Changes to a minibinder against a RiboL-PSP-HEPN domain-containing protein

The target is a RiboL-PSP-HEPN domain-containing protein from Enterobacterales.

Target sequence: MSSTKQWFEDEEENRREAWIRARLSDPDLGNDSDEWQELEEEYDNYKDFMEDMAREEYEEQQWLKNNPHTDIYVSSISLLDEILDEGKEHTSETFYKMQIAYCVTIMESCLGDMIKSIVLSDNRYRNYAVYQIEHLRKKEINLVYLIDKEDVVGKSVQEYLTGITYHDIPIVERTYRAILQIKKYKNIDTTKIDVLTTLRNDIVHRNGKTREGNDSIKFDYNAVLEAFDTTKIFLTEMKDMISEAIKYHEEKQMNKDLEN

Starting binder, 89 residues: MRRRLTPHQRRIRRFRSRRIRRRFIRRIADLYFFGDKRRLIEVAREFGFFFNDPELLEIYFLFQAARSSGDRRRTSSRLYSIMRRLIRR

Structure prediction before any mutation:
Amino acid sequence: MSSTKQWFEDEEENRREAWIRARLSDPDLGNDSDEWQELEEEYDNYKDFMEDMAREEYEEQQWLKNNPHTDIYVSSISLLDEILDEGKEHTSETFYKMQIAYCVTIMESCLGDMIKSIVLSDNRYRNYAVYQIEHLRKKEINLVYLIDKEDVVGKSVQEYLTGITYHDIPIVERTYRAILQIKKYKNIDTTKIDVLTTLRNDIVHRNGKTREGNDSIKFDYNAVLEAFDTTKIFLTEMKDMISEAIKYHEEKQMNKDLEN
Amino acid sequence: MRRRLTPHQRRIRRFRSRRIRRRFIRRIADLYFFGDKRRLIEVAREFGFFFNDPELLEIYFLFQAARSSGDRRRTSSRLYSIMRRLIRR
Repeated sequence: MSSTKQWFEDEEENRREAWIRARLSDPDLGNDSDEWQELEEEYDNYKDFMEDMAREEYEEQQWLKNNPHTDIYVSSISLLDEILDEGKEHTSETFYKMQIAYCVTIMESCLGDMIKSIVLSDNRYRNYAVYQIEHLRKKEINLVYLIDKEDVVGKSVQEYLTGITYHDIPIVERTYRAILQIKKYKNIDTTKIDVLTTLRNDIVHRNGKTREGNDSIKFDYNAVLEAFDTTKIFLTEMKDMISEAIKYHEEKQMNKDLEN
Repeated sequence: MRRRLTPHQRRIRRFRSRRIRRRFIRRIADLYFFGDKRRLIEVAREFGFFFNDPELLEIYFLFQAARSSGDRRRTSSRLYSIMRRLIRR
């Protein structure tokens, strides 16, 4: 067994043991106890599942690398239109709540995939993420991970982008601006999308009631139309931000090339 | 009125639908592993009821039943079986 492979196996065993010991009812229990063995099984099930996810994610990242953000945007608008059209056959308050929550889910997926696509297709944006996002800038990596010559930087950025809550609009806007590095981009009016994400939280956590116990809104077809329109407008603004960043940085590179 | 999609657009739609489901499933797996049962039930309700997907609703009902039974090993086995089916779909 290579020394690199042995190091990875030792480090994984350390993480596994630490996870188990944090959850034991009696910290003095040994690895021959029933509780330890049950916790081992739980850890192994999670790790095996996350490896399955990682295999599927690699194929999806290749797709994202090869598909521009505009195609991702168009497919998301088309999906929103399809869901709205299918909903004309249903008229219940529960169904309207479902449509509003789902359109926010589609927005989250679109926002995440668009920014991942640009980072995967052009290392300039990957590098901007590292310089501009404190979590990534301060990330420490054991040298053993560098021996395999994997794109550790790219992997770290993708993991960070996967962990973002894409209905948290301030974080999403800040992340986009950090990665895209457009010096003079306009302010985006988030009034309506902030109202929509608050409404989504009420639907998910309180079945459509505010923290005070009152109905958040009247859940009718007009509420659905407004939610979908708000989502489309915000997605369009964020898609345009990416497009403008690409234009800006390509022009900047072209001018630099002409200087030589 | 139904729209006709090109073969390329159908492939994009399929990948987009699959990505939405996998993002949700990853969230459930993480919440289960880190032991945040309240948040887990809330997230499962969000996706299962509001998207009317029988397999996603199965996750929600699994945790509703587990609150009364407490059979951790059976719950875990069933959860990962459901999630593996969903990520492959």

Nothing described here was made or tested in a laboratory; the structures are computed, and every effect on binding is a prediction.

The first trial is Tyr32Arg, in the binder's first helix. Tyr32 makes only marginal contact with the target's Glu42. The substitution is predicted to bind far worse, and the starting design remains the working design. The model finds no placement of the variant it can trust, so there are no new contacts to read. The old contact does not explain the loss, since an arginine might be expected to suit a glutamate.

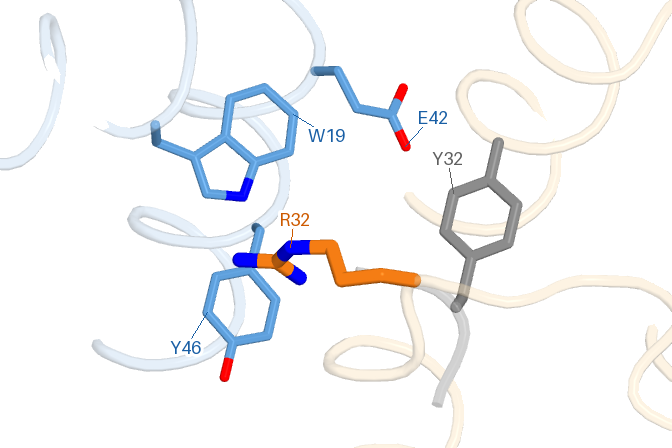
Tyr32Arg laid onto the earlier design's pose, with the old side chain in gray, the new one in orange, and the target's Trp19, Glu42 and Tyr46 in blue. Dashes in these pictures mark polar contacts in a single prediction; some don't hold up in repeat predictions, and the text doesn't count them.

Trial 2 is Arg84Leu, in the binder's last helix. Arg84 lies against the target's Phe49 and forms a salt bridge with its Asp52. The change is computed to be highly unfavorable, and the working design stands. Again the model settles on no reliable pose. Leucine could still offer Phe49 a greasy surface but has nothing to pair with Asp52, which is probably part of the problem.

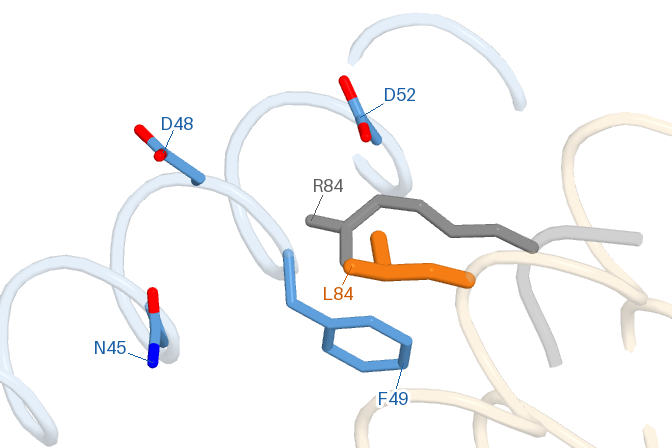
Arg84Leu beside the target's Asn45, Asp48, Phe49 and Asp52.

Trial 3 turns to a loop with Phe50Val. Phe50 rests on the target's Met98 and Ala101. The substitution is predicted to be neutral, and the working design is kept. Val50 touches the target's Tyr102 instead, and the binder's Glu42 gains a contact with the target's His205. One nonpolar side chain replaces another here, which may be why little changes.

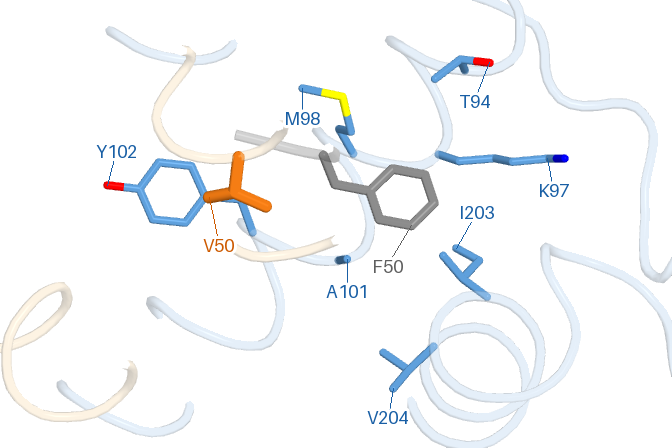
Phe50Val near the target's Thr94, Lys97, Met98, Ala101, Tyr102, Ile203 and Val204.

Trial 4 is Met83Asp, in the last helix, where Met83 sits against the target's Phe49. This is predicted to be strongly deleterious, so the working design does not change. No dependable pose emerges. A likely reason is that a charged aspartate is a poor substitute for a nonpolar side chain against an aromatic ring.

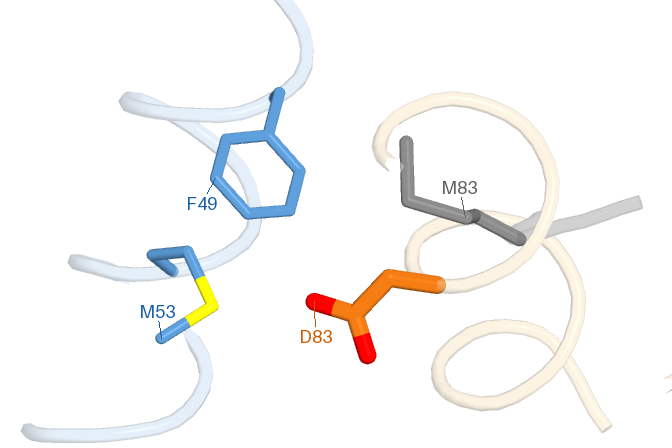
Met83Asp with the target's Phe49 and Met53.

Trial 5 returns to position 84 with Arg84Tyr, replacing the arginine that contacts the target's Phe49 and pairs with Asp52. Binding is predicted to be about the same, and the working design again carries on. Tyr84 touches both Phe49 and Asp52, and its side chain hydrogen-bonds to Asp52 and to the backbone of Phe49. Elsewhere, the binder's Arg13 loses its hydrogen bond to the target's Ser78. Tyrosine, unlike leucine, can offer both an aromatic face and a polar group, which probably lets it stand in for arginine.

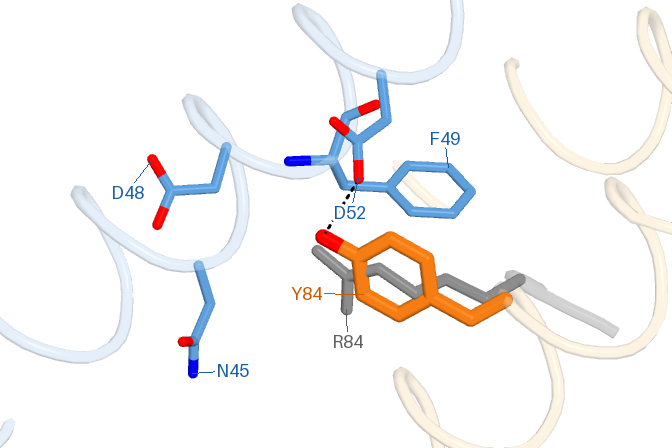
Arg84Tyr with the target's Asn45, Asp48, Phe49 and Asp52.

Trial 6 is Phe47Tyr, in the binder's second helix. Phe47 has no lasting contact with the target. The modelled interaction gets much stronger, and the variant becomes the working design. Tyr47 now touches the target's Thr105, while the binder's Arg16 gains contacts with Ser75 and Asp113 and a hydrogen bond to the backbone of Ser109. Tyrosine's added polarity may suit the surroundings of Thr105, though one new contact seems a thin explanation for so large a gain.

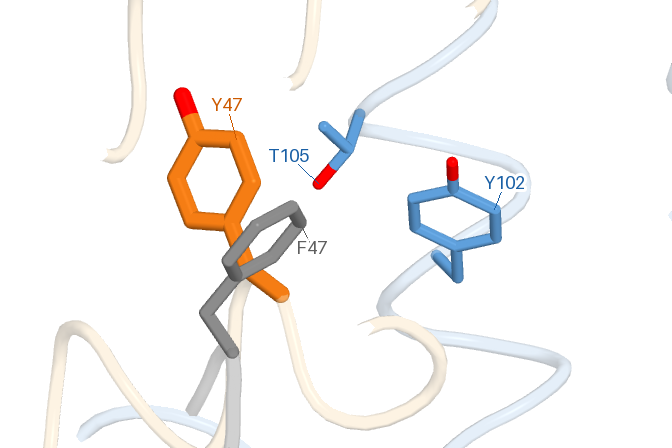
Phe47Tyr beside the target's Tyr102 and Thr105.

Trial 7, built on that design, is Arg73Asp in the last helix. Arg73 packs against the target's Glu41 and forms a salt bridge with it. The substitution is predicted to impair binding severely, and the working design is unchanged. The model offers no confident placement. Aspartate puts a negative charge where the target is already negative, so repulsion is the likely cause.

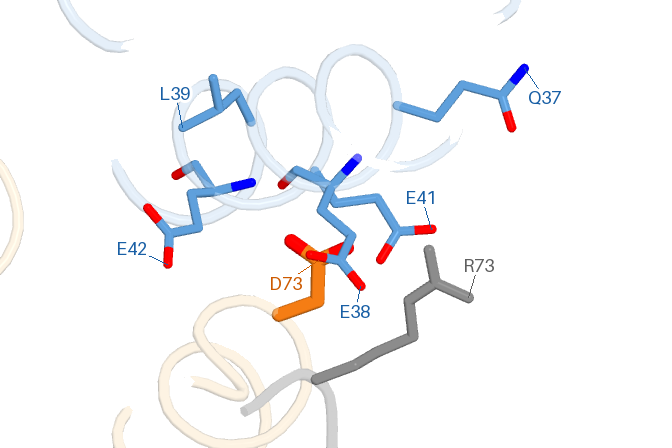
Arg73Asp laid onto the earlier design's pose, with the target's Gln37, Glu38, Leu39, Glu41 and Glu42.

Trial 8 is Arg4Gly, near the start of the chain, where Arg4 has no steady contact with the target. It is computed to be unfavorable, and the working design holds. Gly4 does not touch the target either. The one recorded loss is between the binder's Arg13 and the target's Leu79, and that is too little to explain the result.

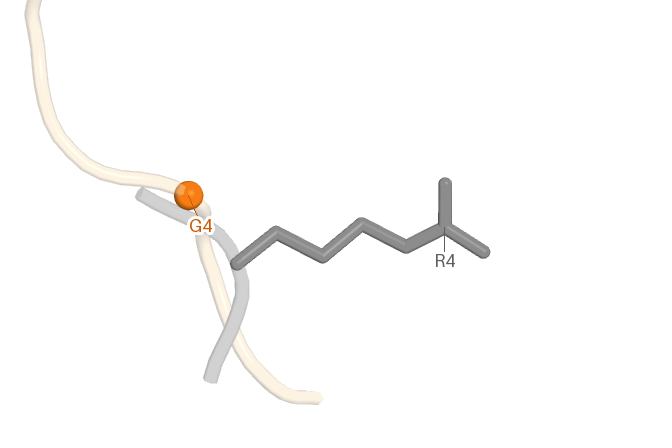
Arg4Gly, with no target residue close enough to be drawn.

Trial 9 is Glu46Met, in the second helix. Glu46 forms a salt bridge with the target's Arg200, its backbone hydrogen-bonds to Thr105, and it sits near the like-charged Glu108. The variant is predicted to bind worse and is not carried forward. Met46 packs against the target's Met98 instead. That nonpolar contact probably fails to repay the lost charge pairing with Arg200.

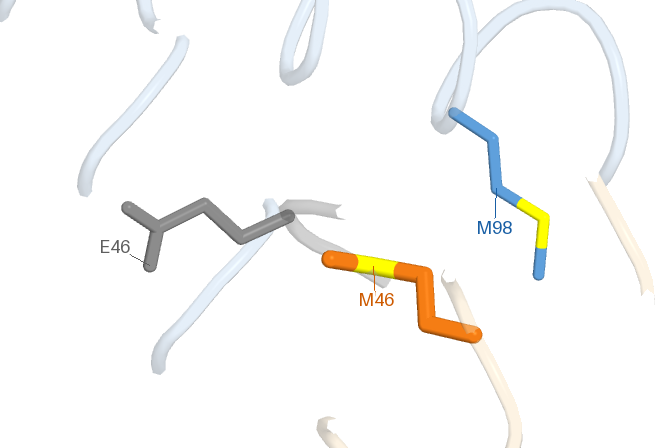
Glu46Met with the old binder laid onto the new pose, and the target's Met98.

Trial 10 is Arg72Ala, in the last helix, removing a salt bridge to the target's Glu42. The effect is predicted to be strongly deleterious, and the working design remains in place. Ala72 has no steady contact, and the binder's Arg22 also loses its packing against the target's Glu60. Alanine cannot answer the charge of Glu42, which likely accounts for at least part of the drop.

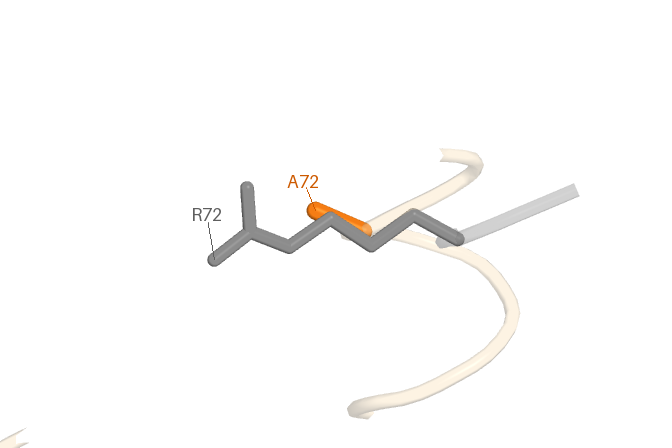
Arg72Ala with the old binder laid onto the new pose; no target residue is close enough to be drawn.

Trial 11 is Arg45Ile, in the second helix. Arg45 packs on the target's Val204 and Asn207, and its side chain hydrogen-bonds to the backbone of Val204. Binding is predicted to be far worse, leaving the working design as it was. Ile45 has no steady contact, and the binder's Ile20 loses Tyr102 and Ile106. Isoleucine has no polar group to replace the lost hydrogen bond, a plausible contributor.

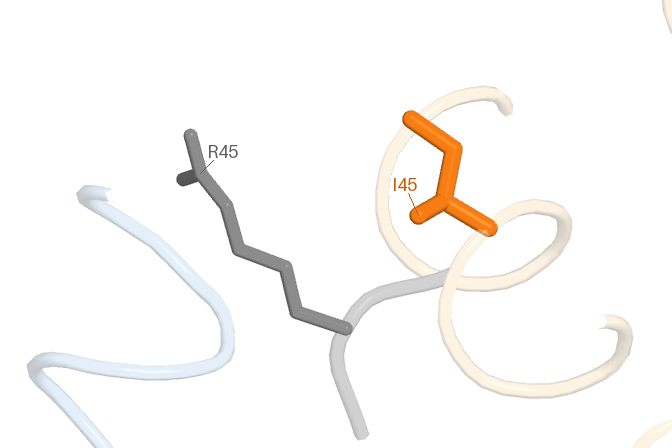
Arg45Ile with the old binder laid onto the new pose; no target residue is close enough to be drawn.

Trial 12 is Glu42Arg, also in the second helix. The binder's Glu42 packs on the target's Val204 and His205 and hydrogen-bonds to His205. This reversal of charge is computed to be very unfavorable, so the working design persists. The binder shifts on the target, and Arg42 is left with only a glancing contact with Val204. An arginine is probably a poor match for a stretch containing His205 and Arg206.

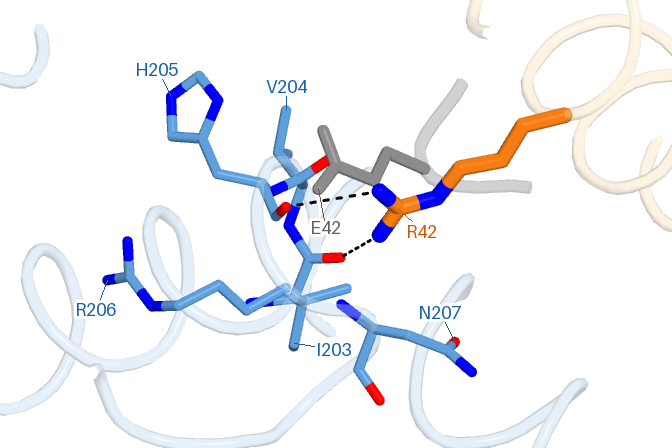
Glu42Arg with the old binder laid onto the new pose, and the target's Ile203, Val204, His205, Arg206 and Asn207.

Trial 13 is Arg16Ile, in the first helix. Arg16 is well connected: it packs on the target's Ile72, Ser75 and Asp113, hydrogen-bonds to Ser76 and Ser109, and forms a salt bridge with Asp113. The substitution is predicted to improve binding, and it becomes the new working design. Ile16 keeps only the contact with Ser75. Nearby, the binder's Leu5 reaches Ser78, His8 hydrogen-bonds to Asn67, and the backbone of Gln9 hydrogen-bonds to Ser75. These may offset what is lost, but the contacts alone do not explain the gain.

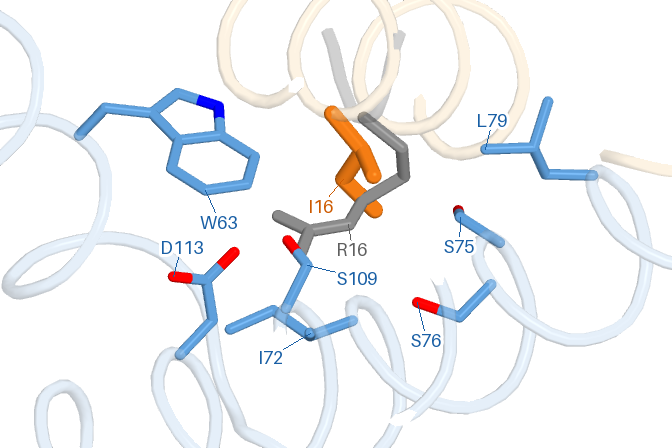
Arg16Ile with the target's Trp63, Ile72, Ser75, Ser76, Leu79, Ser109 and Asp113.

Trial 14 is Ile12Lys, one helical turn earlier. Ile12 packs on the target's Trp63, Asn67, Asp71 and Ser75. The change is predicted to be neutral, and the working design is retained. Lys12 stays against Trp63, hydrogen-bonds to Asn67 and forms a salt bridge with Asp71, but the binder's His8 and Gln9 lose hydrogen bonds. The new polar contacts and those losses may roughly cancel.

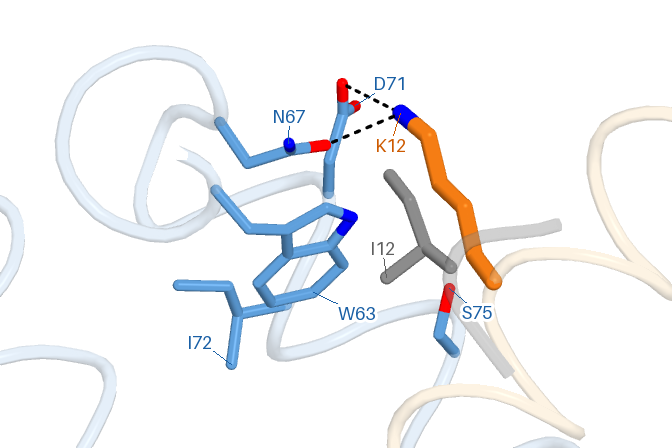
Ile12Lys with the target's Trp63, Asn67, Asp71, Ile72 and Ser75.

The best design overall is therefore the start with Phe47Tyr+Arg16Ile, predicted to bind far better than the starting design.

Final binder: MRRRLTPHQRRIRRFISRRIRRRFIRRIADLYFFGDKRRLIEVAREYGFFFNDPELLEIYFLFQAARSSGDRRRTSSRLYSIMRRLIRR

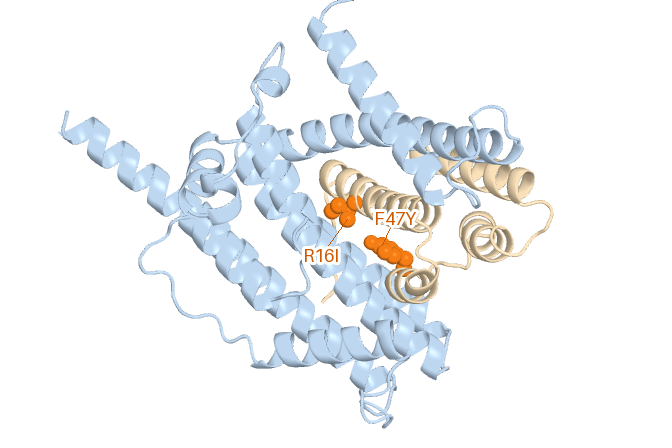
The whole final complex, with the target in pale blue, the binder in pale orange, and the side chains that differ from the start as orange spheres.

What this target wants, as far as the predictions show, is a binder that matches its charges and covers its exposed nonpolar patches. Along the last helix, the target is rich in acid. Position 73 favors arginine over aspartate beside Glu41, and position 72 favors arginine over alanine near Glu42. Position 84 accepts arginine or tyrosine, both able to engage Phe49 and Asp52, but not leucine. Position 83 favors methionine against Phe49, and aspartate there is best avoided.

The second helix meets a different surface. Glutamate is favored at position 42, by His205, and at 46, by Arg200, while arginine at 45 holds the backbone of Val204. Arginine at 42, methionine at 46 and isoleucine at 45 all look costly. At 47, tyrosine is strongly preferred to phenylalanine, next to Thr105.

Other positions are looser or harder to read. Position 50 tolerates phenylalanine or valine, and position 12 isoleucine or lysine. Position 16 favors isoleucine even though arginine makes more contacts, a reminder that counting contacts is not enough. Tyrosine at 32 and arginine at 4 are also favored over the single alternative tried at each, for reasons the contacts leave open.